# Which mutations suit a minibinder against a GYD domain?

The target, a GYD domain superfamily protein from the TACK group: MIFIMLSKSKVKPAKESTSQVTKMFSELKKKGINIIGSYWTLGRYDGVLIFEAPSEKDAMKLAIDMREVMTSETLIAIPREEALKLL

The starting minibinder, 90 residues long: GADELLAEAKDFIGKVDRMLKKLKRRGALPDDPAVKILKNWRKRAKKLEKIFAAKDPAKVADAADKLSTLIILMGALVGFGVPDPDDDDN

In silico complex, binder last:
């Protein structure tokens, strides 16, 4: 299942680095969570994480754990082509 | 094993200490949210270190999951721009 986490940091953004983010993605993969895309965003939110997880419970657990560093909204998503099959 | 998890917990604590040092050099005060978060994680990782050192098989799996969560959280914090402990200091 595909999920989109829209996040707002509880800490002041400054400068992005990649080494700990890579380790984060490796740890998430051990939990069955595969990162499809990771973006720093302008506007209302600070970041977007697009990921695949086995269930909505896995996505909820991630959002709960992340509450230490961010507030978030999580969307369940279906690729356009898959959604068209439902029509 | 427990020995590898113990090493990983020690590595995490070392990274937290480097991040706290970098934040202090950049002018972060003790009540800065990132400083508070990192100090809390340090305390939790010290508890996990003791569990791994004790090699209690009933506790190791749960402690490993908790360490994995802390590592994930550190990546998220760095992803929002808190200084990466592995980057060169400026």
């Amino acid at each position: 299942m595909i999920f989109i986490m829209l996040s707002k940091s509880k800490v002041k953004p400054a400068k992005e680095s990649t080494s700990q983010v890579t380790k984060m993605f490796s740890e998430l993969k051990k939990k069955g969570i595969n990162i499809i895309g990771s973006y720093w965003t302008l506007g209302r939110y600070d970041g977007v994480l697009i990921f695949e997880a086995p269930s909505e419970k896995d996505a909820m657990k991630l959002a709960i754990d992340m509450r230490e560093v961010m507030t978030s909204e999580t969307l369940i998503a279906i690729p356009r082509e898959e959604a068209l099959k439902l029509l | 094993g427990a020995d590898e998890l113990l090493a990983e917990a020690k590595d995490f604590i070392g990274k937290v200490d480097r991040m706290l040092k970098k934040l202090k050099r950049r002018g972060a005060l003790p009540d800065d949210p990132a400083v508070k978060i990192l100090k809390n994680w340090r305390k939790r990782a010290k508890k996990l270190e003791k569990i791994f050192a004790a090699k209690d098989p009933a506790k190791v799996a749960d402690a490993a999951d908790k360490l994995s969560t802390l590592i994930i959280l550190m990546g998220a914090l760095v992803g929002f721009g808190v200084p990466d402990p592995d980057d060169d200091d400026n």

The site combines hydrophobic target residues (Met24, Leu28, Met66, Val69) with charged ones (Lys23, Glu27, Lys31, Glu68), all on helices. It extends to strand residues such as Trp40 and Met70, and to a loop running from Val11 to Glu16. The binder meets it mainly with helices 2 and 3 and its C-terminal loop.

All structures and outcomes here are computed, so statements about binding describe predicted interface quality, untested by experiment. Each variant mutates the reference, the best binder so far, and is compared with it.

## 1. What happens when Asn90 changes to Asp?

Predicted affinity stays about the same, so the starting design remains the reference. Asn90, the binder's last residue, only grazes target Lys15, whereas Asp forms a salt bridge with it. A backbone hydrogen bond also appears between binder Gly81 and target Ala14. A charge pair at a chain end may be too mobile to add much.

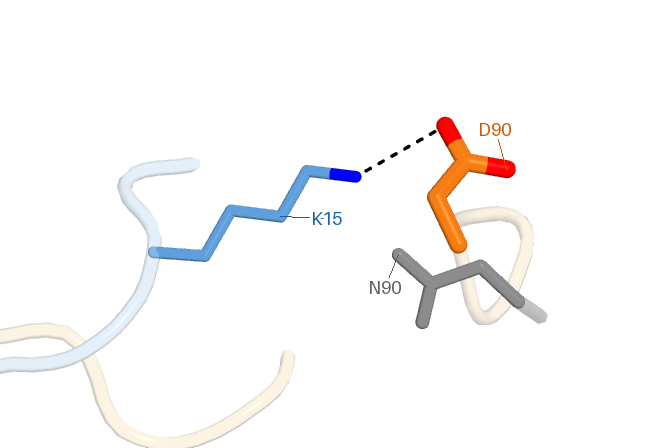
Asn90 to Asp beside target Lys15, with the old side chain in gray, the new one in orange and target residues in blue. Dashes in these pictures mark polar contacts in a single prediction; the text counts only contacts that most of the models share.

## 2. How does the binder fare with Phe80 to Ile?

This mutation is expected to enhance affinity greatly, and the variant becomes the reference. In the loop just after helix 3, Phe80 rests against target Ser9 and Met70, while Ile reaches target Leu49. Binder Arg18 and Met19 also come against target Glu16, with Arg18 forming a salt bridge. The compact, branched side chain plausibly seats the binder better than a flat ring does.

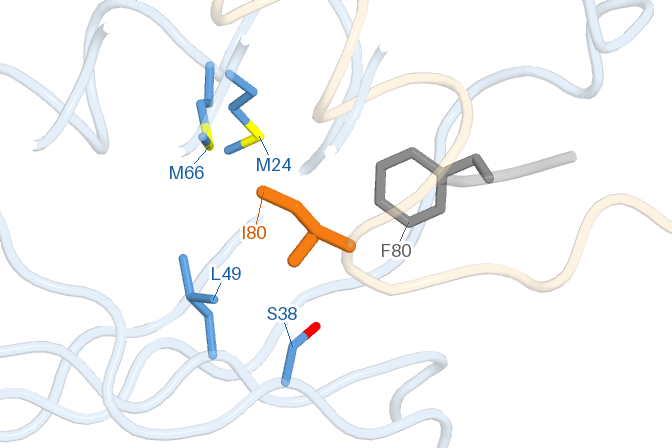
Phe80 to Ile among target Met24, Ser38, Leu49 and Met66, with the old binder laid onto the new pose.

## 3. What does Gly79 to Ala do?

It is expected to reduce affinity sharply. Gly79, at the end of helix 3, lightly touches target Val21, Ser38 and Trp40. Ala makes a backbone hydrogen bond to that Trp40, but the binder shifts, and its Arg18 and Met19 leave target Glu16 as other contacts form. There may be too little room here for even a methyl group.

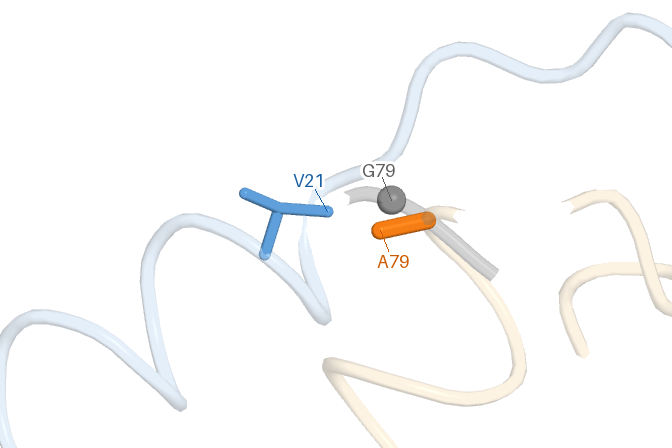
Gly79 to Ala next to target Val21.

## 4. What follows from Trp41 to Phe?

A large reduction in affinity is expected. On helix 2, Trp41 hydrogen-bonds to target Glu68 and lies against target Val69. Phe scarcely reaches either, and the binder moves, losing its contacts with target Glu16. Phe lacks both the NH donor and the breadth of the indole ring, and either could matter.

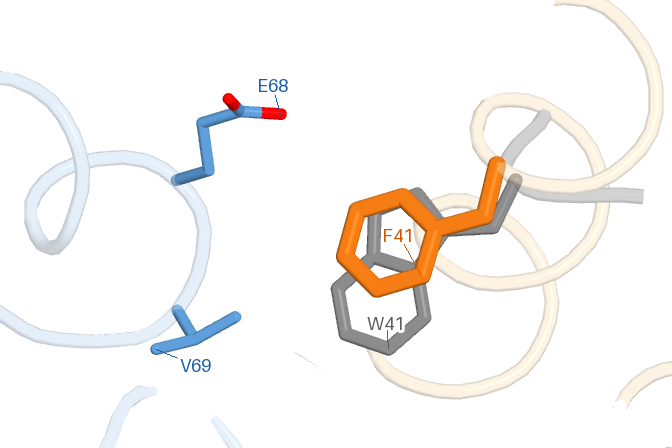
Trp41 to Phe facing target Glu68 and Val69.

## 5. What if Asp31 to Ser accompanies Gly79 to Ala?

The pair is expected to reduce affinity greatly. Binder position 31 lies in a loop and makes no lasting target contact as Asp or Ser. Ala79 again gains a backbone hydrogen bond to target Trp40 while the binder shifts away from target Glu16. Since Gly79 to Ala does much the same alone, it probably accounts for the result.

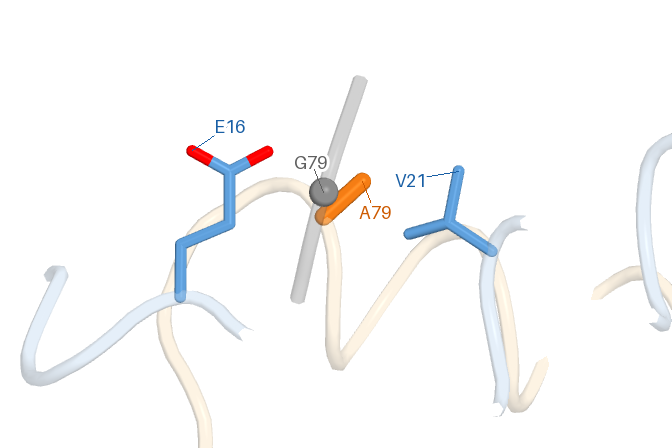
Gly79 to Ala with target Glu16 and Val21.

## 6. How does Ile80 to Val compare?

Val is expected to reduce affinity by a wide margin. It meets target Ser9 instead of Leu49, and the binder repositions, giving up target Glu16 while its Asp84 gains a hydrogen bond to target Ser17. Val keeps the branching of Ile but is one carbon smaller, which suggests that reach matters at this loop position.

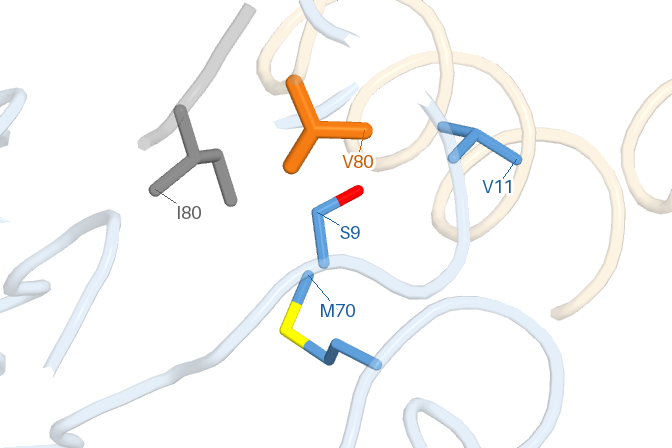
Ile80 to Val near target Ser9, Val11 and Met70, with the old binder superimposed on the new pose.

## 7. What is the effect of Gly81 to Val?

Affinity is expected to be essentially unchanged, and the reference stands. Gly81, in the binder's terminal loop, skims target Trp40, Asp46 and Gly47, and Val likewise skims the first two. Elsewhere, binder Lys15 gains packing on target Gln20 while binder Arg18 loses packing on target Glu16. The added side chain seems tolerated but finds little to hold.

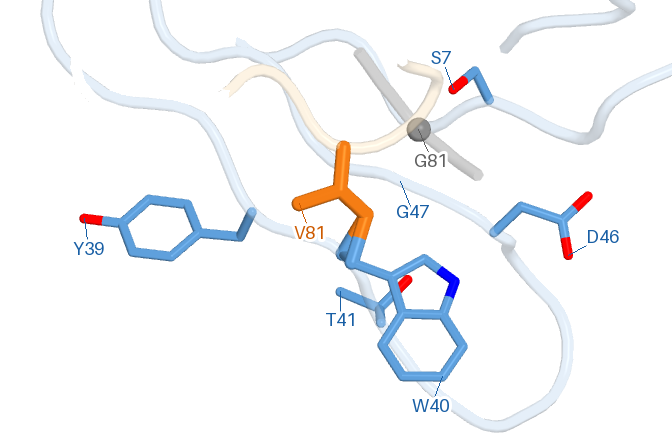
Gly81 to Val near target residues including Trp40, Asp46 and Gly47.

## 8. What comes of Arg26 to Lys with Pro83 to Asp?

Together they are expected to reduce affinity. Arg26, on helix 1, hydrogen-bonds to the backbone of target Lys12 and leans on target Ala14, while the shorter Lys keeps no stable contact. In the binder's loop, Pro83 sits against target Trp40, whereas Asp only brushes target Ala14 and Lys15. The contacts with target Glu16 also disappear. Either mutation could be responsible.

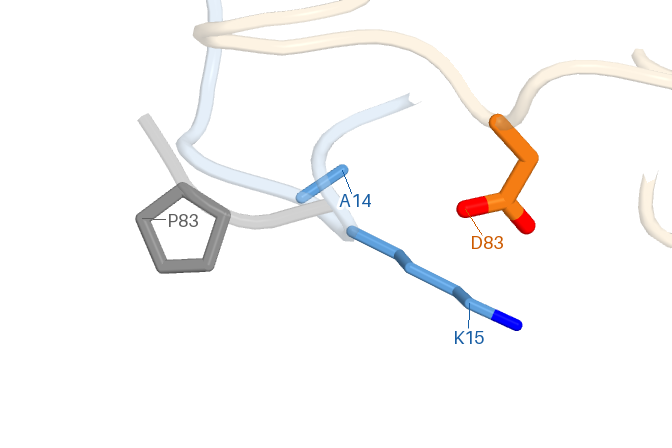
Pro83 to Asp beside target Ala14 and Lys15, with the old binder laid onto the new pose.

## 9. What happens with Ile80 to Leu?

This swap is expected to reduce affinity steeply. Leu trades target Leu49 for Ser9, Val11, Val69 and Met70, and the binder shifts, parting from target Glu16. Leu and Ile are the same size but branch at different carbons, so shape appears to matter more than touching many neighbours.

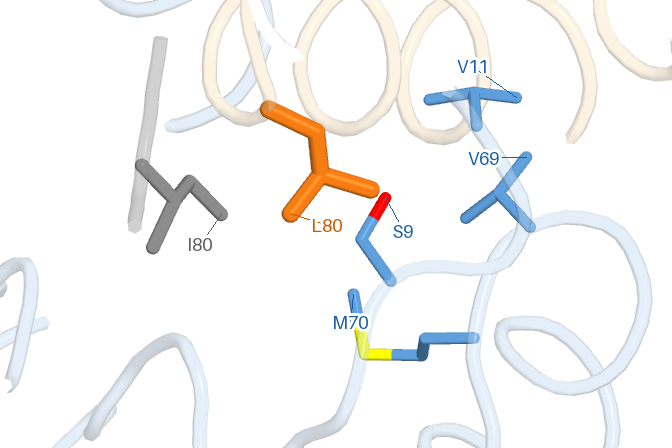
Ile80 to Leu among target Ser9, Val11, Val69 and Met70, with the old binder superimposed on the new pose.

## 10. How do Thr69 to Tyr and Pro83 to Phe fare together?

They are expected to reduce affinity greatly. In the reference, Thr69 on helix 3 contacts target Asp65, and Pro83 in the loop contacts target Trp40. The variant cannot be placed reliably on the target, so its contacts are unknown. Either aromatic ring might crowd the interface.

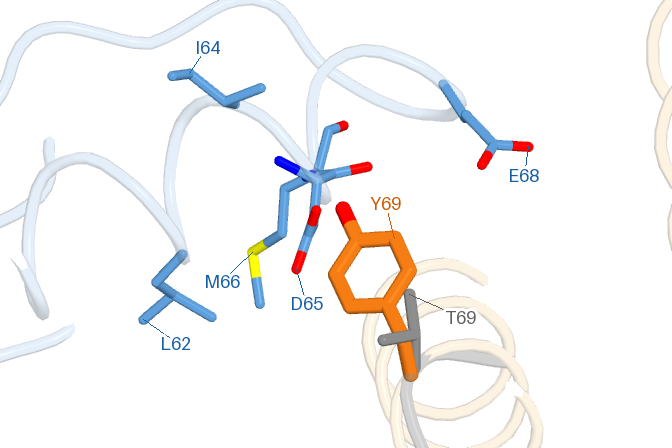
Thr69 to Tyr near target Leu62, Asp65, Met66 and Glu68, with the variant laid onto the earlier design's pose.

## 11. What does Ile72 to Ala change?

Expected affinity is much reduced. Ile72 projects from helix 3 against target Glu27, Leu28 and Lys31, and with Ala no dependable binding arrangement emerges. A methyl group is probably too small to cover the leucine and the nonpolar stems of its charged neighbours.

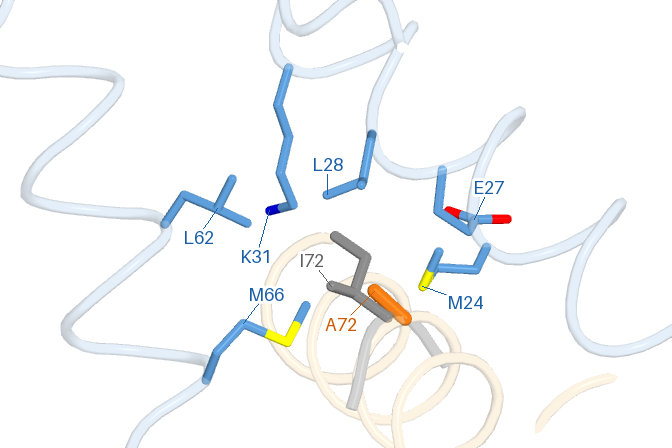
Ile72 to Ala among target Met24, Glu27, Leu28, Lys31, Leu62 and Met66.

## 12. What about Ile80 to Ala with Pro83 to Ile?

This pair of loop mutations is expected to reduce affinity severely. Ala80 loses target Leu49 and only grazes target Asp46, while Ile83 loses target Trp40 and hardly reaches target Lys12. A new salt bridge from binder Lys22 to target Glu16 apparently cannot offset the lost packing, though each mutation's share is unknown.

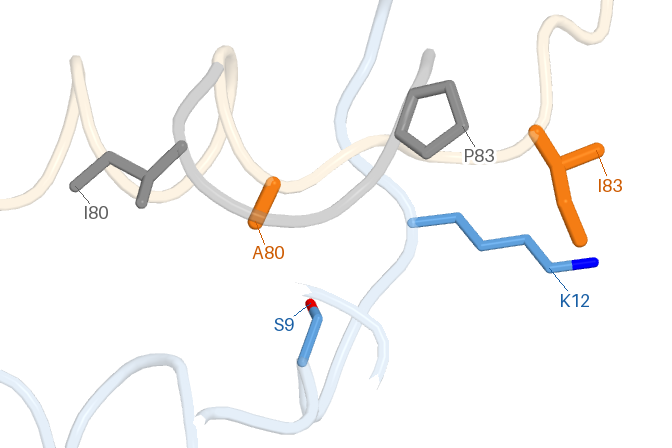
Ile80 to Ala and Pro83 to Ile near target Ser9 and Lys12, with the old binder laid onto the new pose.

## 13. What results from Met74 to Leu with Ile80 to Phe?

The variant is expected to reduce affinity. On helix 3, Leu74 lies against target Gln20 just as Met does. Phe80 contacts target Met70 in place of Leu49. The return to Phe is the likelier cause, given variant 2, but Leu74 is not tested alone.

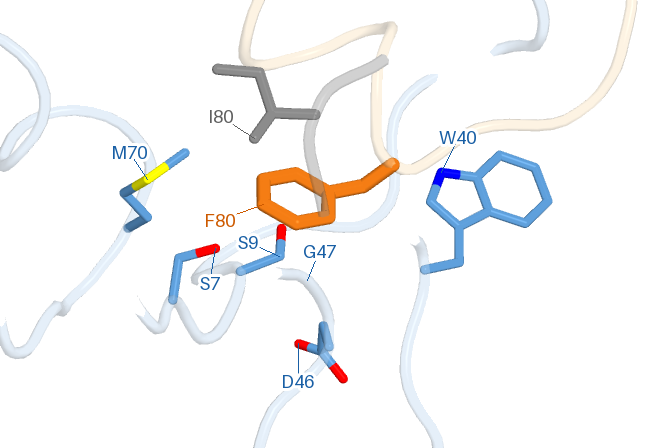
Ile80 to Phe near target Ser9, Trp40, Asp46 and Met70, with the old binder superimposed on the new pose.

## 14. How does the binder respond to Ile37 to Leu?

The mutation is expected to reduce affinity sharply. Ile37, on helix 2, rests on target Val11, and with Leu the binder's position becomes uncertain. Altered branching may spoil the fit, but the contacts do not explain so large an effect.

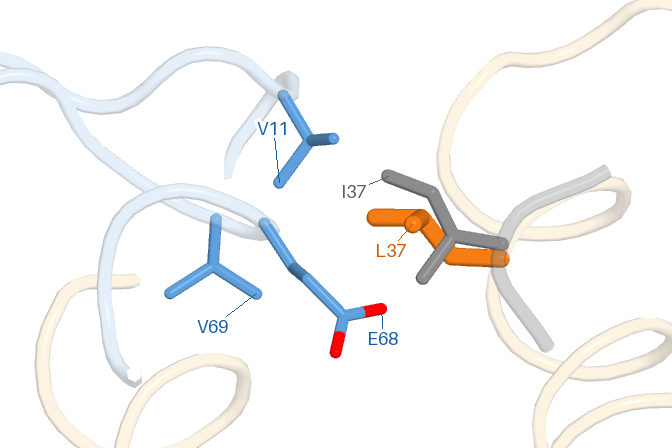
Ile37 to Leu beside target Val11, Glu68 and Val69.

## 15. What follows from Arg44 to Phe?

A large reduction in affinity is predicted. Arg44, on helix 2, forms a salt bridge with target Glu68, and the Phe variant yields no trustworthy model of the complex. An uncharged ring cannot replace that bridge and is probably a poor neighbour for the carboxylate.

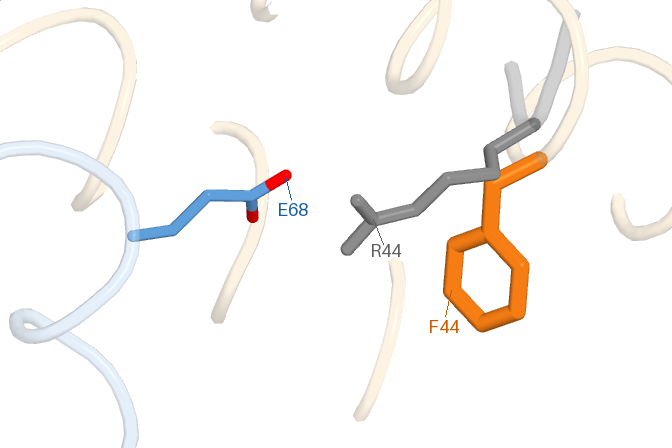
Arg44 to Phe opposite target Glu68.

## 16. What is the effect of Asn40 to Gln?

It is expected to reduce affinity greatly. Asn40, on helix 2, makes only glancing contact with target Glu68, yet lengthening it by one methylene leaves the binder without a reliable placement. The contacts offer no clear reason.

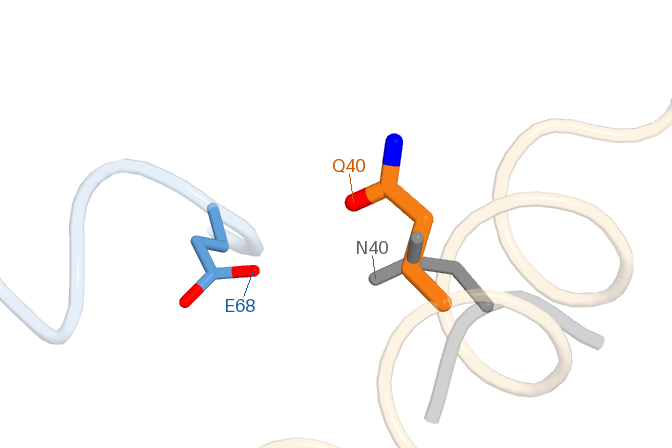
Asn40 to Gln near target Glu68.

## 17. What do Asp86 to Lys and Asp87 to Tyr do together?

They are expected to enhance affinity, and both join Ile80 in the new reference. In the binder's terminal loop, position 86 has no persistent target contact before or after. Asp87 merely brushes target Lys15, whereas Tyr lies against target Lys12 and Pro13. Binder Asp84 gains a backbone hydrogen bond with target Lys12, and binder Val82 settles on target Trp40.

The ring may help fasten the two loops together, although removing negative charge could also contribute, and neither mutation is tested alone. The salt bridge from binder Arg18 to target Glu16 is lost, so it appears dispensable.

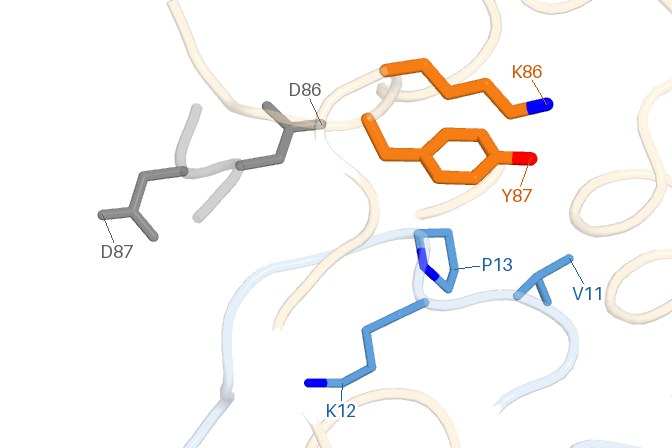
Asp86 to Lys and Asp87 to Tyr near target Val11, Lys12 and Pro13, with the old binder laid onto the new pose.

## 18. What happens when Ile71 changes to Tyr?

Tyr is expected to enhance affinity, and this variant becomes the reference. On helix 3, Ile71 contacts target Lys23 and Glu27, while Tyr rests on Lys23 alone. Binder Asp11 loses its salt bridge to that lysine, and binder Lys15 leaves target Gln20. An aromatic face may suit the lysine's long, positively charged side chain, though the contacts alone do not explain the gain.

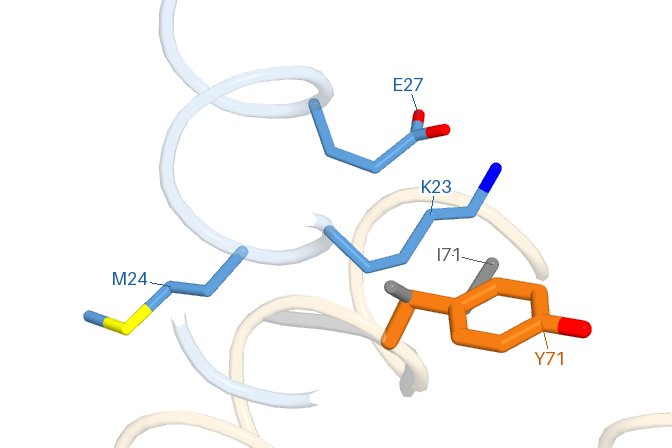
Ile71 to Tyr beside target Lys23, Met24 and Glu27.

## Which design comes out best?

Variant 18 carries Ile71 to Tyr, Phe80 to Ile, Asp86 to Lys and Asp87 to Tyr. Together these are expected to enhance affinity greatly over the start, and the interface is predicted with confidence.

Its sequence: GADELLAEAKDFIGKVDRMLKKLKRRGALPDDPAVKILKNWRKRAKKLEKIFAAKDPAKVADAADKLSTLYILMGALVGIGVPDPKYDDN

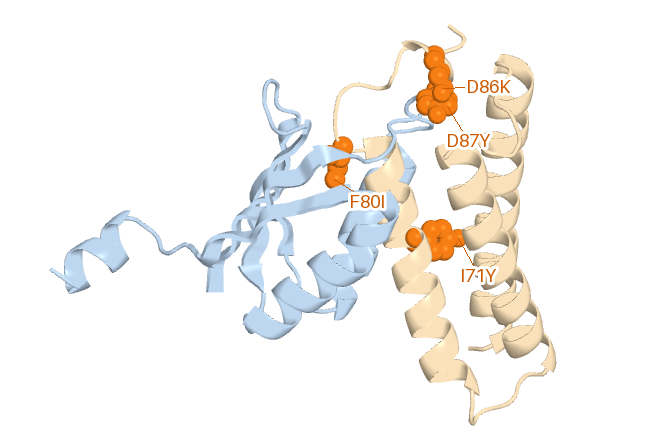
The final complex, with the target in pale blue, the binder in pale orange and side chains that differ from the start as orange spheres.

## What does this target want from a binder?

The predictions favor a hydrophobic face on helix 3, with binder Ile72, Ala76 and Leu77 covering target Met24, Leu28, Met66 and Val69, and Tyr71 against target Lys23. On helix 2, they favor a hydrogen-bonding aromatic, Trp41, and a positive charge, Arg44, opposite target Glu68. Binder Glu8 and Asp65 form salt bridges with target Lys23 and Lys31, respectively, though no variant tests them.

Where helix 3 ends, the preferences are Gly at 79 and Ile at 80, which rests on target Met70 in the final complex. Further along, the favored loop places Pro83 against target Trp40 and Tyr87, introduced with Lys86, against target Lys12 and Pro13.

The predictions argue against enlarging binder Gly79, shrinking Ile72, or putting Phe at 41 or 44. Even conservative mutations call for caution: Ile80 to Val or Leu, Ile37 to Leu and Asn40 to Gln are each expected to reduce affinity greatly.